The binder covers a mostly helical, arginine-rich surface of a DNA-binding MarR family transcriptional regulator from Micrococcaceae. On one side, a helix presents hydrophobic side chains among polar ones; on the other, arginines lie near a proline-bearing loop.

Target sequence: MSDLKLSVDSWESFFRAQVRVLQRLQRDPVFKKISIREYDVLYTLSNCPSGWVRLNELNRNVLLTQPSMSRLVERLEARGLIQRRAAEEDRRGVEIGLTQAGRELQKTIGREHAQDIHCLFSSSLSEQEMRELIRLSNKLEATANGTD

Starting minibinder, 87 residues: QSAYELLQEIAYYAESGKPDEALDVLDEFIDEYGYAFAFSKEVSPESIELLEYIIEKLEENFGDDEHVQAYIEYLKSLLELAKAANQ

Predicted starting complex, target first:
């Protein structure tokens, strides 16, 4: 028997955990120079096979949501971590790519960030619980996306 | 800087006709607190009222700007969450 209260409680527990874990990670000293949301952009670009993505595609592929990808990209460009180029197929289109400084910073922060995630999760969850978390999260994500 | 102090700074720029500055501080608030604000001890009648004021001023003064609208939508979600979590 489905319990409406249990479903609502599950949603609230899941959401609160995500929000609290994210805040804990984003306050790590490794994010003193750039924020975790800025790092997410560098990481996403580092995984791009061509090295260049359109702004709307970048926004679709980042892990963390934010109100304005364009403002975030402007800040990263001003710091010399990303660069823009005109898209050849659409002259009004702009592509975003990492600079060498951006690539190096992504690697430096990424090593420490991965370790911080590991320490946080392994102190709270067993290996089996982490595997179950992945499984359950994938199920919910698939349902939320429908057939997309 | 506390969440309330950042919100006060956002409000100041929003009412002063300085949307870029308001959004810069709002980005800082999102990076430091984000939705975690809703579950923090900084939620109070005063901070709720300040959030409502910020939303009002951004809509009144800059509501035609689609970038500002994205931030208004974020703030409305935060406000709703903060009210629900602290009722």
């Amino acid at each position: 028997m489905s319990d409406l209260k249990l479903s609502v409680d599950s949603w609230e527990s899941f959401f609160r955990a995500q929000v609290r874990v994210l805040q804990r990670l984003q306050r790590d000293p490794v994010f003193k120079k750039i924020s975790i949301r800025e790092y997410d952009v560098l990481y996403t670009l580092s995984n791009c096979p061509s090295g260049w993505v359109r702004l709307n595609e970048l926004n679709r592929n980042v892990l963390l949501t934010q109100p304005s990808m364009s403002r975030l990209v402007e800040r990263l460009e001003a710091r010399g971590l990303i660069q823009r180029r005109a898209a050849e197929e659409d002259r009004r289109g702009v592509e975003i790519g990492l600079t060498q400084a951006g690539r190096e910073l992504q690697k430096t922060i990424g090593r420490e960030h991965a370790q911080d995630i590991h320490c946080l999760f392994s102190s709270s969850l067993s290996e089996q619980e982490m595997r179950e978390l992945i499984r359950l999260s994938n199920k919910l994500e698939a349902t939320a996306n429908g057939t997309d | 800087q506390s969440a309330y102090e950042l919100l006060q700074e956002i409000a100041y720029y929003a009412e002063s006709g300085k949307p870029d500055e308001a959004l810069d501080v709002l980005d800082e608030f999102i990076d430091e607190y984000g939705y975690a604000f809703a579950f923090s001890k900084e939620v109070s009648p005063e901070s709720i009222e300040l959030l409502e004021y910020i939303i009002e001023k951004l809509e009144e003064n800059f509501g035609d700007d689609e970038h500002v609208q994205a931030y208004i939508e974020y703030l409305k979600s935060l406000l709703e969450l903060a009210k629900a979590a602290n009722q």

All structures and outcomes here come from computation, not from binding measurements. Each step mutates the baseline, meaning the best binder design so far.

## Step 1: D27E+I30M+L81K

Binder Asp27 forms salt bridges with target Arg71 and Arg75, Ile30 rests against target Arg37 and Pro67, and Leu81 meets target Phe15. With all three mutated, predicted affinity falls. Glu27 keeps the bridges and Met30 the packing, but Lys81 finds no stable partner. Lost hydrophobic cover on Phe15 may be responsible, though that mutation is not isolated.

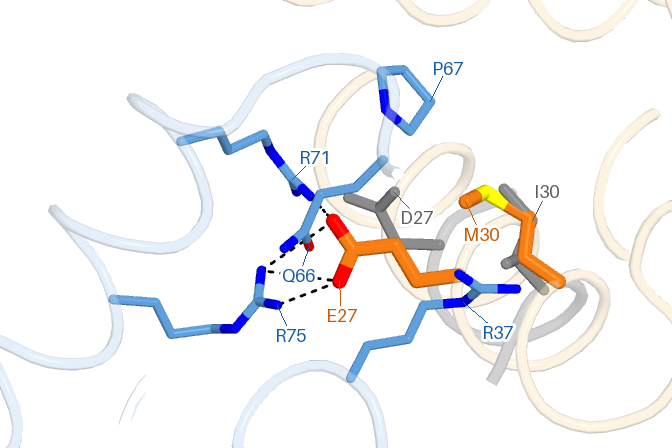
I30M and D27E near target Arg37, Pro67, Arg71 and Arg75, with old side chains gray, new ones orange and target residues blue. Here and below, any dashes link polar atoms that lie close in one sampled model; the text goes by what most predictions agree on, which may be fewer bonds.

## Step 2: D27E

Binder Asp27, paired with target Arg71 and Arg75, now becomes glutamate on its own. Predicted affinity is essentially unchanged, and the baseline stands. Both salt bridges survive, suggesting that the flexible arginines accommodate either length of acid.

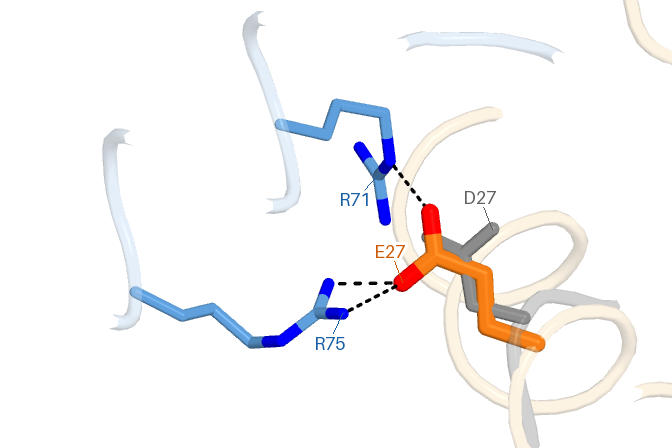
D27E beside target Arg71 and Arg75.

## Step 3: D27Q+D31W+F39E

Along with the arginine-paired Asp27, this step replaces binder Asp31, which contacts target Gln26, Ser35 and Arg37, and Phe39, which lies on target Phe15, Arg16 and Val19. The variant is a far poorer predicted binder and cannot be placed reliably. Removing salt bridges while bringing charge to a hydrophobic contact offers several possible causes.

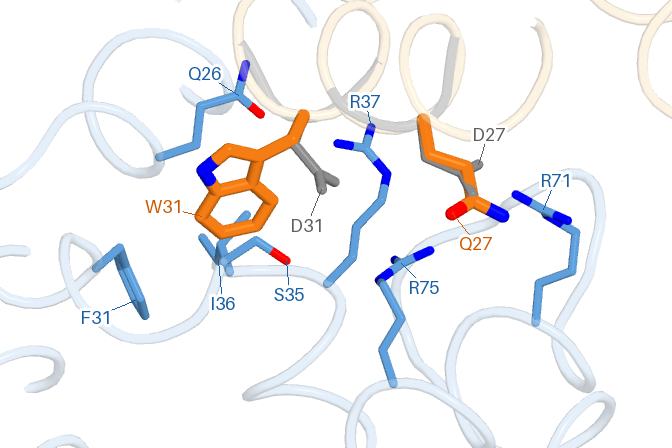
D31W and D27Q, overlaid on the earlier pose, near target Ser35, Arg37, Arg71 and Arg75.

## Step 4: F39I

Binder Phe39, on helix 3 against target Phe15, Arg16 and Val19, becomes isoleucine. Predicted affinity rises, making this the baseline. Ile39 retains only the packing with Arg16 and Val19, so added contact does not explain the gain; a smaller aliphatic group may simply fit more comfortably.

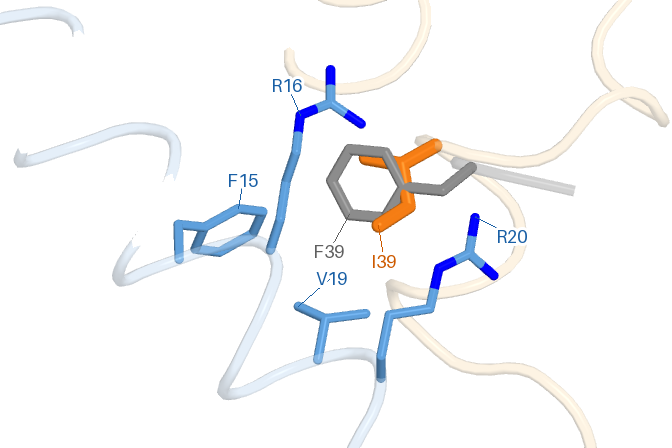
F39I with target Phe15, Arg16, Val19 and Arg20.

## Step 5: A70S

A hydroxyl is added to binder Ala70, which touches target Pro67 from helix 5. The modelled interface holds level, and alanine stays. Ser70 meets the same proline, apparently gaining nothing from its polarity.

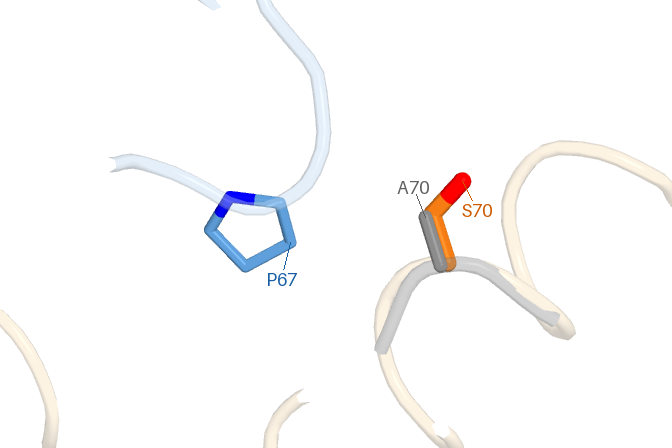
A70S next to target Pro67.

## Step 6: I39L

Binder Ile39, in contact with target Arg16 and Val19, is exchanged for its isomer. Predicted affinity is about the same, so isoleucine remains. Leu39 keeps both partners and also reaches target Arg20, suggesting that the branching pattern matters little.

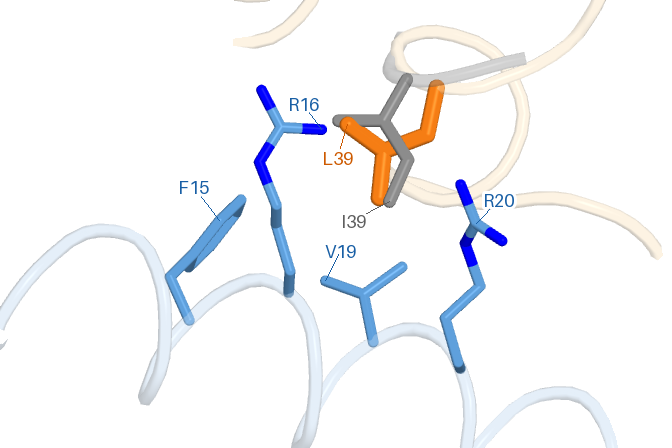
I39L among target Phe15, Arg16, Val19 and Arg20.

## Step 7: D27W

Tryptophan replaces binder Asp27, the partner of target Arg71 and Arg75. Predicted affinity falls sharply, and no dependable binding geometry emerges. Since glutamate is tolerated here, the likely cause is lost charge, the bulk of the indole, or both.

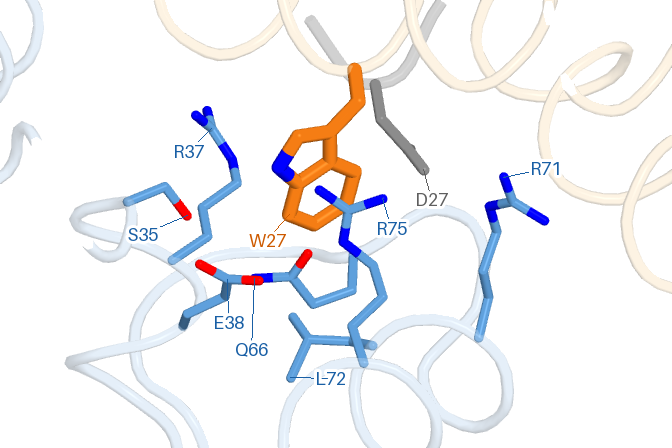
D27W with target Arg37, Gln66, Arg71 and Arg75.

## Step 8: D27W+A36L+I39Q

The same replacement of Asp27 joins mutations of binder Ala36, against target Gln23, and Ile39, against target Arg16 and Val19. Predicted affinity is much lower, and the binder's placement is again uncertain. D27W could account for this alone, so little is learned about its companions.

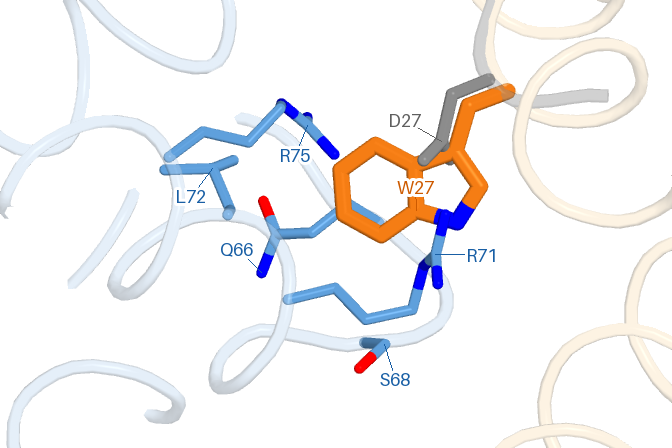
D27W, overlaid on the earlier pose, near target Gln66, Arg71 and Arg75.

## Step 9: A36E

Binder Ala36, whose methyl group touches target Gln23, becomes glutamate. The modelled interface deteriorates greatly. Yet Glu36 contacts target Val19 and Gln23 and hydrogen-bonds to Gln26. The cost of fitting a longer, charged group between helices probably outweighs these contacts.

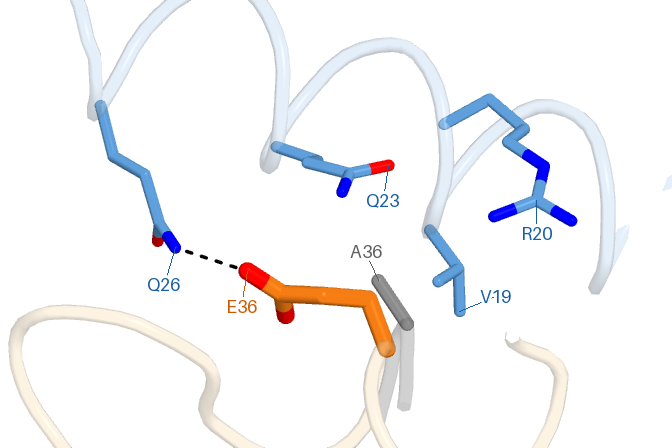
A36E facing target Val19, Arg20, Gln23 and Gln26.

## Step 10: D20S+D24G+D31E

On binder helix 2, Asp20 grazes target Arg71, Asp24 forms a salt bridge with it, and Asp31 pairs with target Arg37. Mutating them gives a much poorer predicted binder. Glu31 preserves its bridge, whereas Ser20 and Gly24 hardly reach Arg71. Lost charge pairing is a plausible cause, and glycine may also loosen the helix.

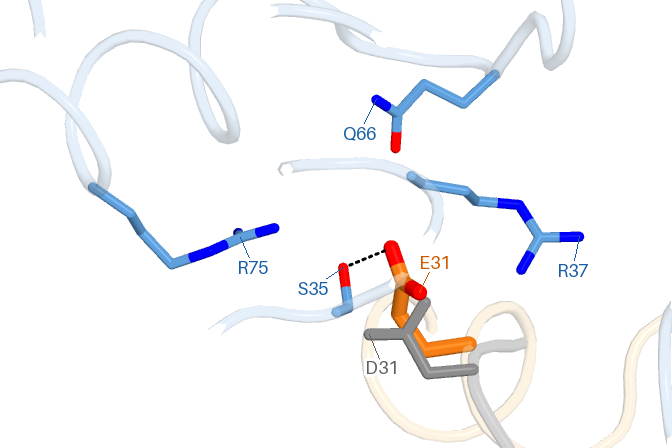
D31E near target Ser35, Arg37, Gln66 and Arg75.

## Step 11: D27N+E32Y+A36W

Binder Asp27 bridges target Arg71 and Arg75, Glu32 has a backbone hydrogen bond with target Arg27, and Ala36 touches target Gln23. Once they are replaced, predicted affinity falls steeply. The complex cannot be modelled with confidence, leaving lost acids and crowding by Trp36 as unseparated explanations.

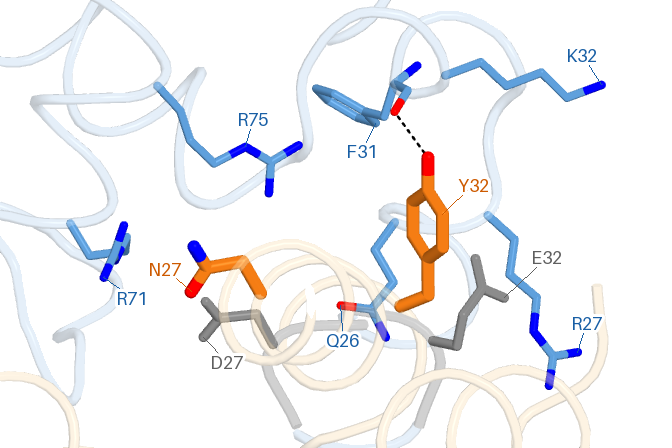
E32Y and D27N with target Gln26, Arg27, Arg71 and Arg75.

## Step 12: D31N

Binder Asp31, resting on target Ser35 and paired with Arg37, becomes a neutral amide. Predicted affinity scarcely moves, and aspartate is retained. Asn31 makes a hydrogen bond to Arg37 in place of the salt bridge, so a polar group seems sufficient here.

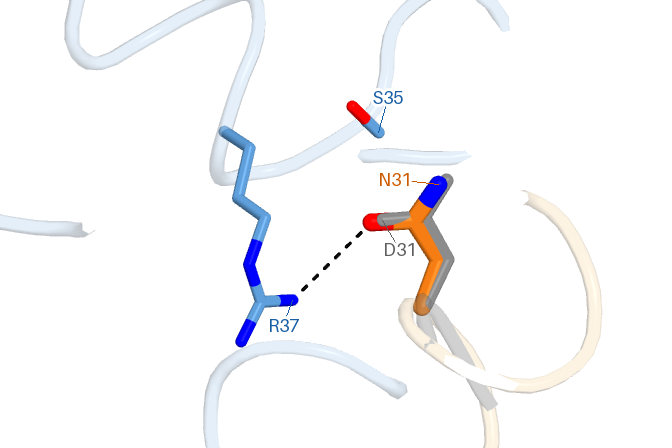
D31N beside target Ser35 and Arg37.

## Step 13: A36L

Leucine alone now replaces binder Ala36 opposite target Gln23. Predicted affinity is far lower, although Leu36 lies against both Val19 and Gln23 of the target. With charged and hydrophobic replacements faring alike, size is the likely constraint.

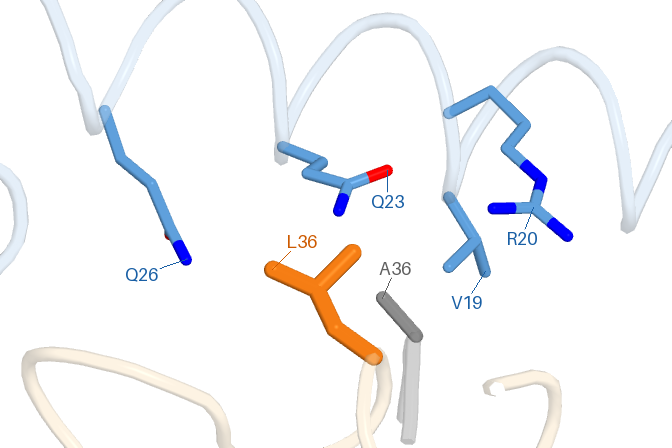
A36L facing target Val19, Arg20, Gln23 and Gln26.

## Step 14: L23M+H67D+A84H

Binder Leu23 leans on target Arg71, His67 hydrogen-bonds to target Ser68, and Ala84 has no consistent partner. The modelled interface improves, and all three mutations enter the baseline. Met23 still meets Arg71, Asp67 only brushes the target, His84 has no stable contact, and binder Asp27 loses its Arg71 bridge. These contacts do not explain the gain, although extra negative charge near Arg71 might contribute.

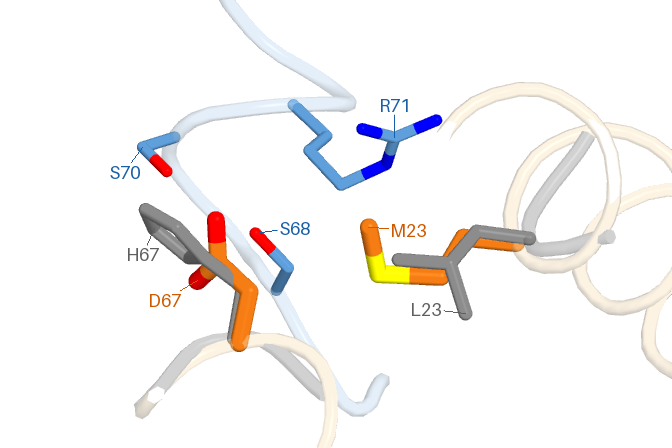
H67D and L23M near target Ser68, Ser70 and Arg71.

## Step 15: Y33K

Binder Tyr33, which skims target Gln23, Gln26 and Arg27, becomes lysine. The result is a comparable predicted binder and is not carried forward. Lys33 only grazes Gln23, consistent with a peripheral position.

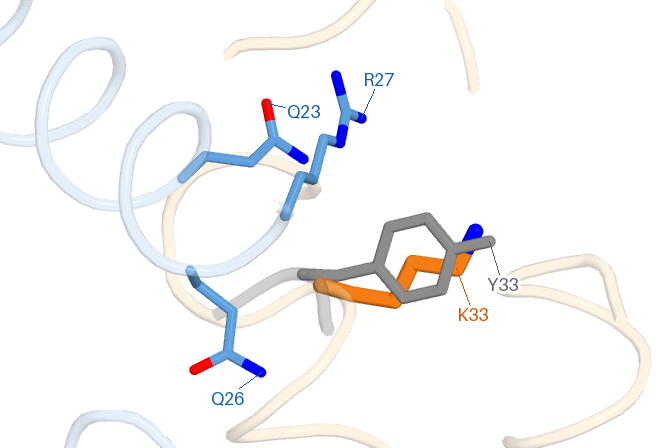
Y33K with target Gln23, Gln26 and Arg27.

## Step 16: A85F

Near the end of binder helix 5, Ala85 just reaches target Arg16. With phenylalanine there, predicted affinity is higher, and the variant becomes the baseline. Phe85 lies against target Glu12, Phe15 and Arg16, binder Tyr35 shifts from target Val19 to Phe15, and binder Asp27 regains its Arg71 bridge. The ring probably covers nonpolar surface that alanine leaves exposed.

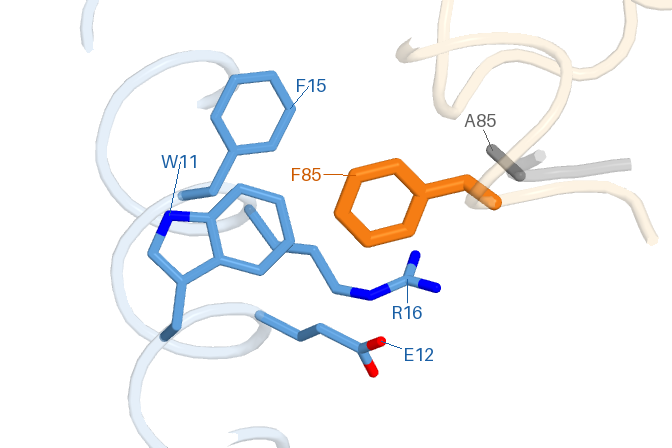
A85F with target Trp11, Glu12, Phe15 and Arg16.

## Step 17: M23L+A36G+H84Y

In this baseline, binder Met23 touches target Arg71, Ala36 meets target Val19 and Gln23, and His84 hydrogen-bonds to target Glu12. Mutating all three leaves predicted affinity similar, and the baseline stands. Leu23 keeps its partner, Tyr84 both bonds to and rests against Glu12, and Gly36 nearly loses contact. Small gains and losses may cancel.

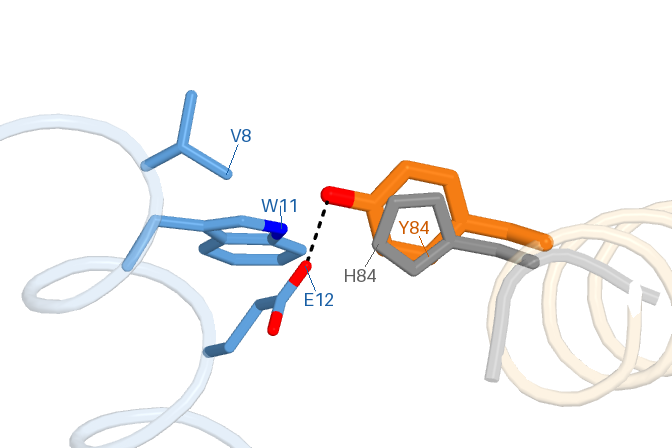
H84Y near target Val8, Trp11 and Glu12.

## The resulting design

The best design comes from step 16 and carries L23M+F39I+H67D+A84H+A85F. It is a far better predicted binder than the starting design, with a confidently modelled interface.

Final sequence: QSAYELLQEIAYYAESGKPDEAMDVLDEFIDEYGYAFAISKEVSPESIELLEYIIEKLEENFGDDEDVQAYIEYLKSLLELAKHFNQ

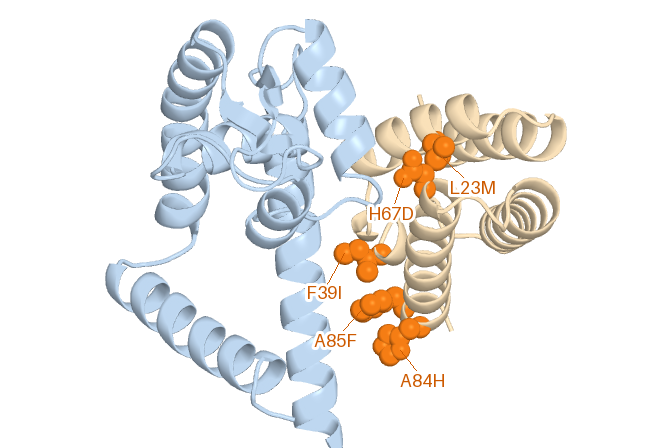
The whole final complex, with the target pale blue, the binder pale orange and side chains that differ from the start as orange spheres.

The predictions favor an acidic face on binder helix 2, with Asp20, Asp24 and Asp27 around target Arg71, Asp27 also reaching Arg75, and Glu32 paired with target Arg27. Binder position 27 accepts either acid, and position 31, facing target Arg37, accepts aspartate or asparagine. Binder Ile30, Ala70, Tyr71 and Tyr74 supply packing around target Pro67.

Along the target helix bearing Phe15 and Val19, the predictions favor nonpolar side chains matched to the available room: alanine at binder position 36, isoleucine or leucine at 39, leucine at 81 and phenylalanine at 85. They argue most clearly against tryptophan at 27 and larger residues at 36, even ones that add contacts. Removing the acids at 20 and 24, or placing polar residues at 39 or 81, also looks unfavorable, though that evidence comes only from combined mutations.